Scientist: The target is a bacterial nucleotidyltransferase: MKEARLDLTPLRQAITSLQEGITLIDDTQWYNAQPTTVQRTLMAGVIQNFEFVYEISIKMLRRQLELEAASPEEVDHSHFRDLLRTAGEKGLIQDVAAWFHYRTMRNITSHTYNQEKAREVFQGTRAFIHDARHLLEQLDARNR

The starting design is an antibody Fv: VH: QVQLVQSGAEVKKPGSSVKVSCKASGYTSNDYIIHWVRQAPGQGLEWMGWISLHEGFIQYNEKFKGRVTITADKSTSTAYMELSSLRSEDTAVYYCAREHLFDEYWGQGTTVTVSS VL: DIQMTQSPSSLSASVGDRVTITCKASQNVNGKLAWYQQKPGKAPKSLISSFSILQSGVPSRFSGSGSGTDFTLTISSLQPEDFATYFCQQEFSVPYTFGQGTKVEIK

A model of the two together, with the target as the first chain:
């Protein structure tokens, strides 16, 4: 197999795990009935899965653009803003504004733990999962 | 408390330009997005463009191509929208809306009237 | 551009009624659908993002649902302060287009 094709299995599996966690917490009656320790563990798990899917998504965006670029080295060193612009222009992502929000969510999870911030990040994962799936679809189409 | 305060109402002649400001206060971070949306009298809402305050990344509605310029000043937490070559159909209330994560707040609106 | 079509354009309802407003996109919007409430002379207020996520401070009588191209805003028990115009917006692809609005009037 040529290195010119991305292995999408890690992204697909990570998205599945994230969705499963979101689905459990979105069963609000069940979730609110759980002990506090279970609630915190599930929330922490979803946030960690978000971080993982986010990091894989950015990595695969960069790698896909490198495969398509005349100068792969330029893509390797591109700043986040330029990475997202190019990804949008190439149709790998549609809602560029949303990906700036996802970076903000990722930065929040890196710098402080706070229950209120954790809930805000969780709400964002419900939107993020849609964009992560769309990216997977676009990558899949290019790596058949 | 989060607030967006826009500049005051303006009356303009056709062919001129208008620049509307939108100042954000009550935020602890400057990594948010400002959208510009307008509403003609008795009409629906029309999205004009957005800017990332921190990154300076901009997208425009192509309908306004060449006539709209969106800018921001991070040091004052102020976004600006300038619309040039004004026409009577540009008469509208112009709103800014701040988006950070899933919180969205709107300015009070700026009425721009274009008349001879 | 993605066209957003709301139904109905207006409706009359009484306090306590269940109100349903629909929004149809001309193509799949990847769940990136928002709902806004606007009262006369006021800026729009965000109610729902990502078709079903309730904004902070919005009463639980508001809910959103849908998939693909078809979305619904529901007010389970209409209150006096809910008489307003409601707009949907797709946030998937620029330009982020709005529906034409649905006016909810007192019966």

How does it sit?

Colleague: Numbering sequentially along each chain, VH W50 and F57 lie against a helical face around target F100, and VH E55 forms a salt bridge with target R103. CDR-H3 reaches from target H101 to A127, while VL meets target Q94, D95 and the helix around H130. All structures and binding effects here are computed, not measured.

Scientist: VH F57 rests against target R81, R85, V96 and F100. Is VH F57A harmful or helpful?

Colleague: Very harmful, the predictions suggest. The variant has no reliable pose. Alanine probably leaves a gap where the ring covered hydrophobic side chains and arginine stems.

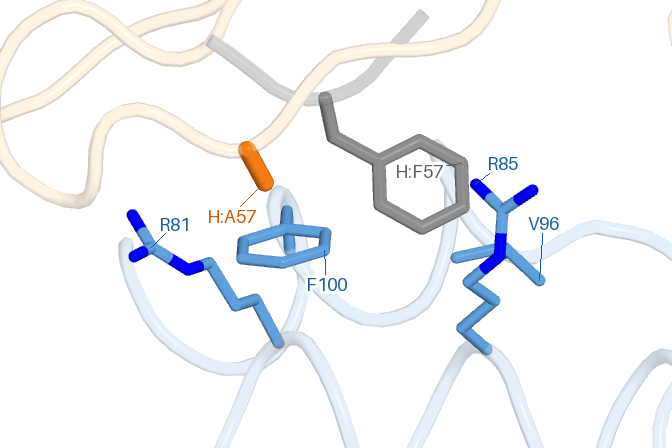
VH F57A beside target R81, R85, V96 and F100, with the old side chain gray, the new one orange and target residues blue. Only one of the repeated predictions is pictured each time, with dashes for its possible hydrogen bonds; only those that persist from model to model count as bonds in the text.

Scientist: VH L101 touches target T104 and M105, and its backbone hydrogen-bonds to target H101. Characterise the outcome of VH L101A.

Colleague: Impaired predicted binding, with the placement uncertain. Alanine could still make a backbone bond, so the likelier cost is leucine's nonpolar bulk.

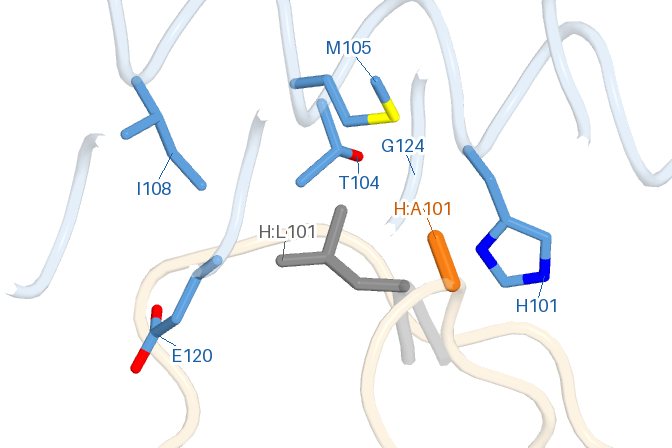
VH L101A with target H101, T104, M105 and their neighbours.

Scientist: VH H100 only grazes target H101 and T104. True or false: VH H100T would impair recognition?

Colleague: True, predicted recognition falls sharply, and no dependable pose emerges. Such faint contacts don't explain that; perhaps the histidine supports the shape of CDR-H3.

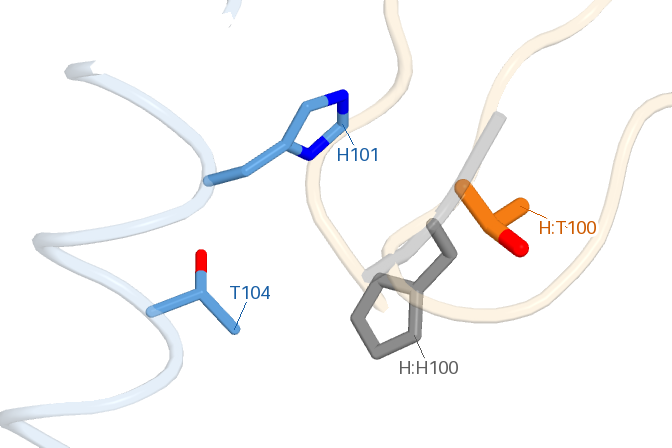
VH H100T with target H101 and T104.

Scientist: Back to the VH F57 ring, on target R81, R85, V96 and F100. Does VH F57L hurt or help?

Colleague: It is predicted to hurt badly, leaving no trustworthy pose. Since leucine and alanine both fail, this patch seems to need a broad, flat ring as well as hydrophobicity.

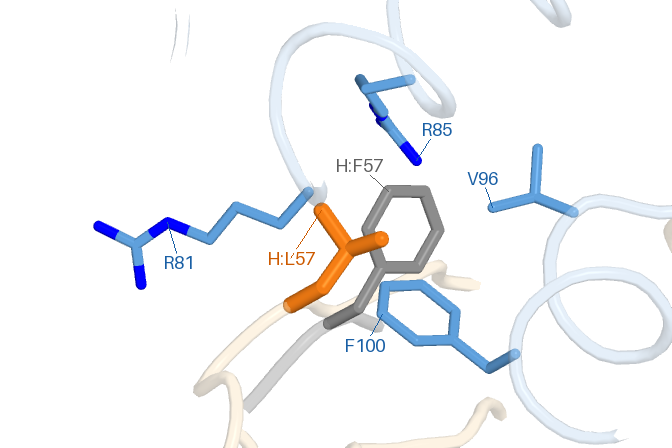
VH F57L with target R81, R85, V96 and F100.

Scientist: VH D31, in CDR-H1, hydrogen-bonds to target T104. What is the outcome of VH D31K?

Colleague: Greatly impaired binding in the model, with no clear placement. Lysine cannot accept a hydrogen bond as aspartate does, and its positive charge may be unwelcome near target R103.

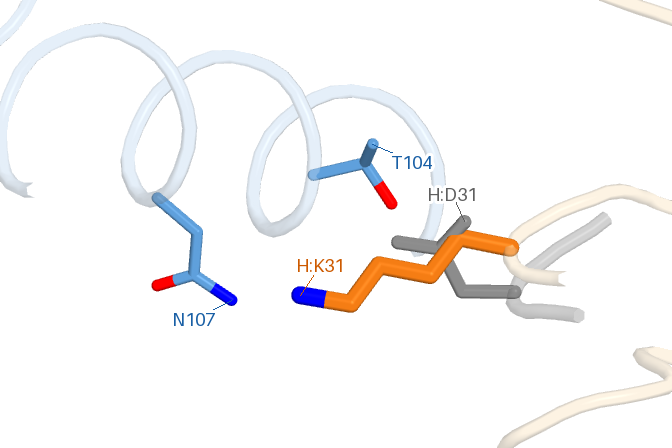
VH D31K with target T104 and N107.

Scientist: VH F102 lies on target Q123, G124 and A127, while VL E91 just brushes target D95. Would VH F102S with VL E91Y impair recognition, or not?

Colleague: It would, severely, by prediction, and the pose is unresolved. Losing a ring against the helix could cost packing, and adding one in VL could cause crowding, but the effects can't be separated.

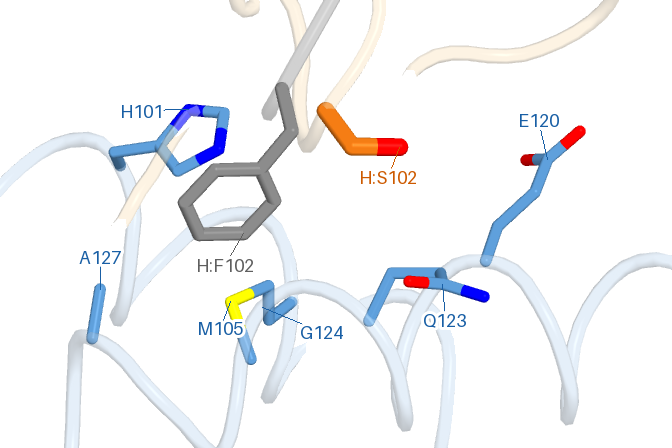
VH F102S with target residues including Q123, G124 and A127.

Scientist: VH I33 contacts target A97 and H101. Is VH I33Y harmful or helpful?

Colleague: Strongly harmful to computed binding. No convincing complex emerges, though a plausible reason is that tyrosine is too large for the space.

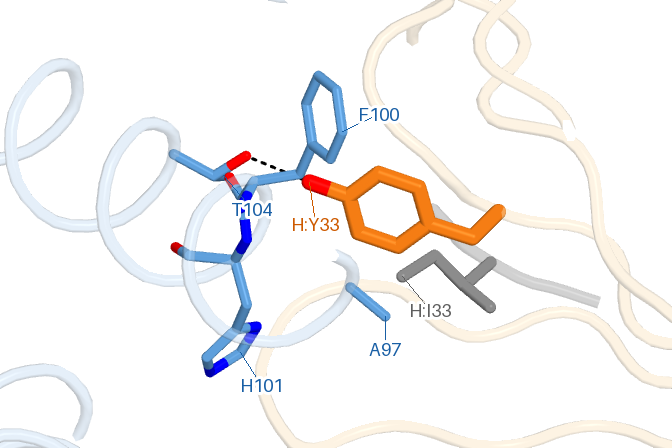
VH I33Y with target A97, F100, H101 and T104.

Scientist: VH E99, in CDR-H3, presses against target H101 and hydrogen-bonds to it. Characterise VH E99D.

Colleague: Improved predicted binding, so this variant becomes the baseline. Aspartate still touches target H101, though without the hydrogen bond in this structure. VH L101 and F102 now also pack against that histidine, while VH L101 leaves target T104. Keeping the charge on a shorter side chain may let the loop settle around the ring.

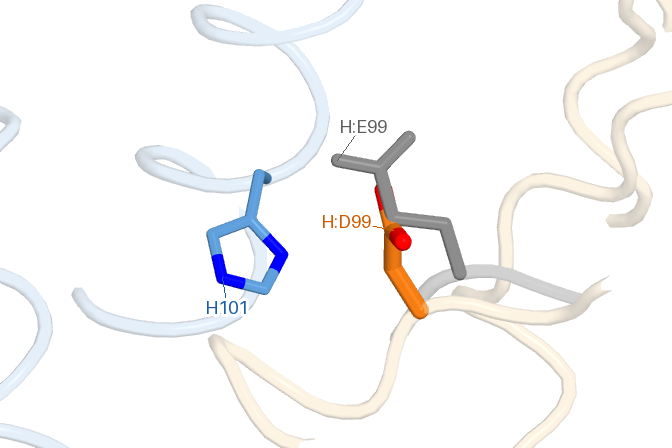
VH E99D with target H101.

Scientist: VH S52, in CDR-H2, touches target F100. True or false: VH S52Q would impair recognition?

Colleague: False; recognition is predicted to improve, and the substitution joins the baseline. Glutamine keeps the contact with target F100. Elsewhere, VH L101 regains target T104, VH F102 adds target A98 and Y102, and VL K32 loses packing on target D131. The longer side chain may cover the ring better and subtly reseat the antibody.

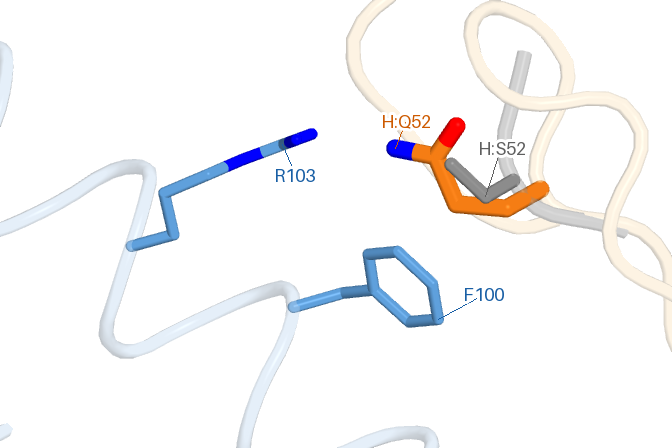
VH S52Q with target F100 and R103.

Scientist: VH L101 now rests on target H101 and T104, still with its backbone bond. Does VH L101G help or hurt?

Colleague: It hurts, according to the model. Glycine hardly reaches target H101. The VH H100 backbone gains a bond to that histidine, but VH D99 loses the one it makes in the baseline, and VH D31 and I33 lose some packing. As with alanine, the loop appears to miss leucine's bulk, and glycine may also loosen it.

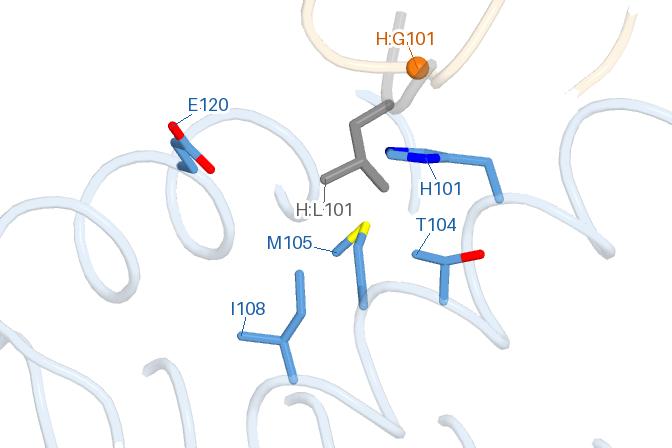
VH L101G with target H101, T104, M105, I108 and E120.

Scientist: VL N30 lies against target H130 and hydrogen-bonds to its backbone; VL S93 skims target Q94. How do VL N30S and S93N fare together?

Colleague: Predicted binding is impaired, so neither is kept. VL N93 gains a hydrogen bond to target Q94, but VL S30 only grazes target H130 and H134. The lost backbone bond and packing may outweigh the new bond, though neither substitution is seen alone.

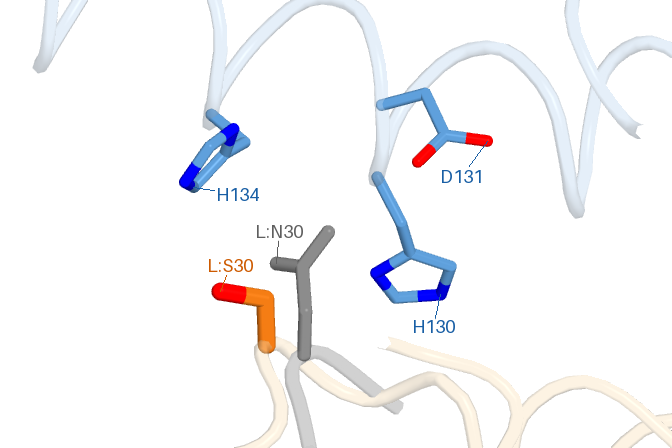
VL N30S with target H130, D131 and H134.

Scientist: VH H54 makes marginal contact with target R103. Would VH H54D impair recognition, or not?

Colleague: Predicted recognition stays about steady, and the baseline stands. Despite the complementary charge, aspartate finds no lasting target contact. VH D31 loses its salt bridge to target R103 while VH L101 gains target M105, changes that may offset each other.

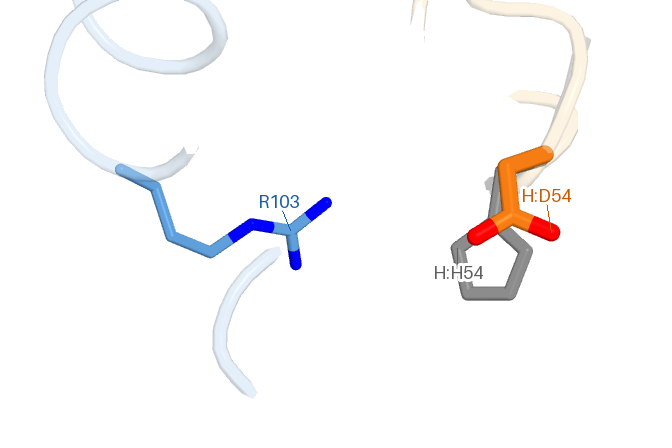
VH H54D with target R103.

Scientist: VL G31 has no stable target contact, and VL F92 lies on target Q94 and H134. Are VL G31V and F92L together harmful or helpful?

Colleague: Helpful, by prediction, and both enter the baseline. Valine packs against target A127 and H130, while leucine keeps only target Q94. VH H100, L101 and F102 gain target T104, M105 and Q123 respectively, as VH D31, I33 and F102 lose packing on target T104, H101 and A98. Valine plausibly fills unused space against the helix, but the credit belongs to the pair.

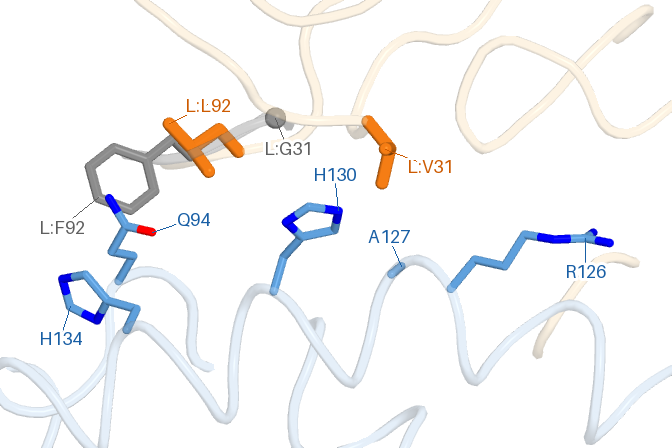
VL G31V and F92L with target Q94, R126, A127, H130 and H134.

Scientist: VL Y96 touches and hydrogen-bonds to target D95, which VL E91 scarcely reaches. Characterise VL E91S with Y96R.

Colleague: Essentially unchanged computed binding, so the pair isn't carried forward. Arginine forms a salt bridge with target D95, and serine stays marginal. Packing elsewhere shifts both ways, including VL V31 leaving target A127. Charged groups are costly to strip of water, so the bridge may be worth no more than tyrosine's contacts.

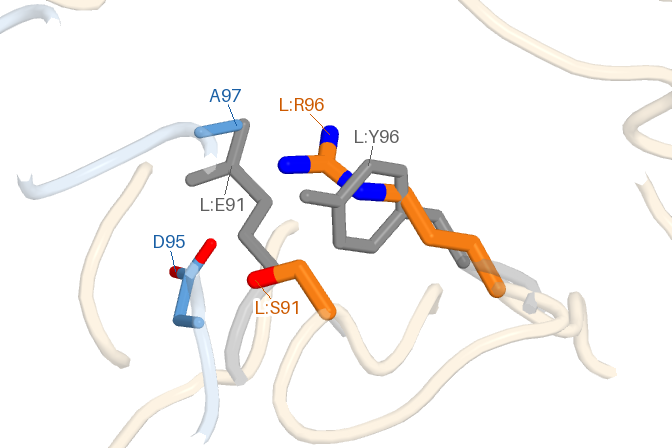
VL E91S and Y96R with target D95 and A97.

Scientist: VH I33 now packs only against target A97. True or false: VH I33V would impair recognition?

Colleague: True, and the predicted loss is large. Valine makes no steady target contact. VH H100 leaves target T104 and VL V31 leaves target A127, although VL K32 and I53 gain contacts. With tyrosine also failing, the position seems to demand a close fit, down to one methyl group.

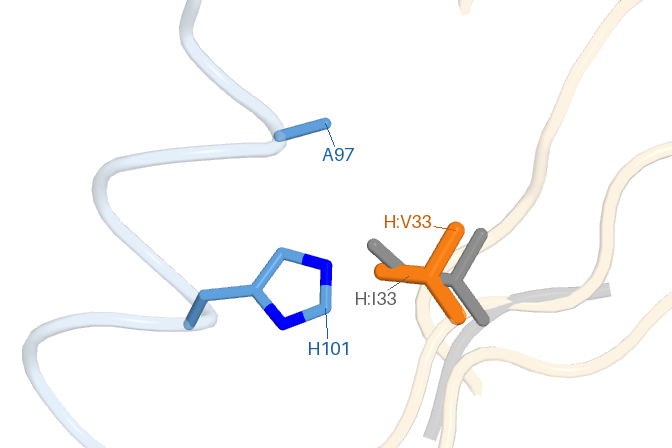
VH I33V with target A97 and H101.

Scientist: VL K32 touches target A127 and forms a salt bridge with target D131. Is VL K32N harmful or helpful?

Colleague: Neither, apparently: modelled binding is about the same, and the baseline stays. Asparagine loses the bridge and only brushes target A127, while VH F57 regains target R81. The bridge may contribute little net energy.

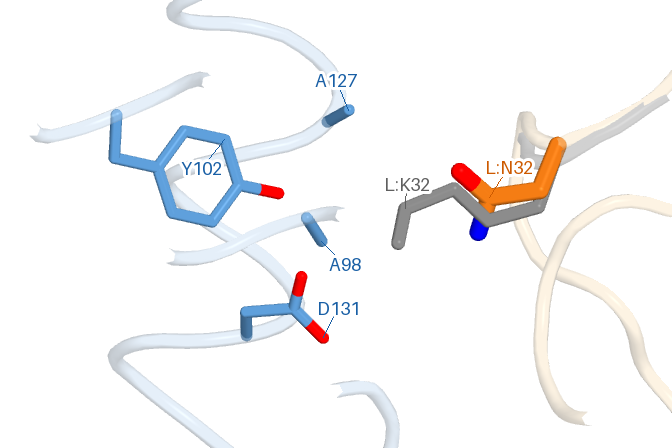
VL K32N with target A98, Y102, A127 and D131.

Scientist: Which design comes out best overall?

Colleague: The one carrying VH S52Q and E99D with VL G31V and F92L. It has a confidently modelled interface and is predicted to bind far better than the start: VH: QVQLVQSGAEVKKPGSSVKVSCKASGYTSNDYIIHWVRQAPGQGLEWMGWIQLHEGFIQYNEKFKGRVTITADKSTSTAYMELSSLRSEDTAVYYCARDHLFDEYWGQGTTVTVSS VL: DIQMTQSPSSLSASVGDRVTITCKASQNVNVKLAWYQQKPGKAPKSLISSFSILQSGVPSRFSGSGSGTDFTLTISSLQPEDFATYFCQQELSVPYTFGQGTKVEIK

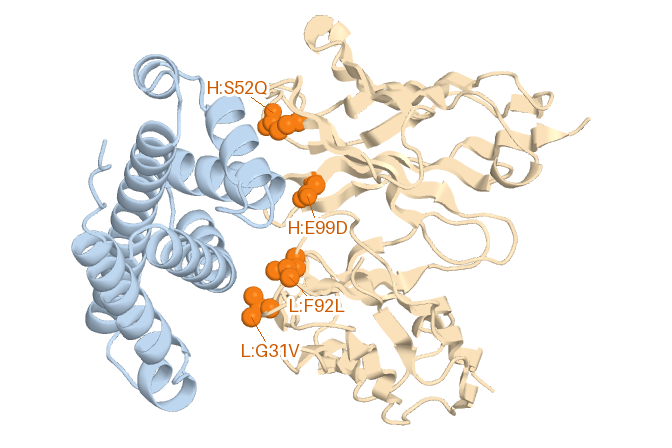
The whole final complex, with the target pale blue, the binder pale orange and side chains that differ from the start as orange spheres.

Scientist: So what does this target want from a binder?

Colleague: The predictions favor closely fitted packing around target A97, F100 and H101: an aromatic ring at VH 57, isoleucine at VH 33 and leucine's bulk at VH 101. They prefer glutamine at VH 52, the shorter acid at VH 99, histidine at VH 100, and aspartate at VH 31 beside target R103 and T104. In VL, they favor valine at 31 paired with leucine at 92. Keeping VH F102 and VL N30 looks prudent, though that evidence comes from paired substitutions.

They disfavor trimming the hydrophobic VH contacts, putting a large ring at VH 33 or reversing the charge at VH 31. Variants that add a salt bridge at VL 96 or remove one at VL 32 change little, so shape and fit look like the better route to predicted affinity.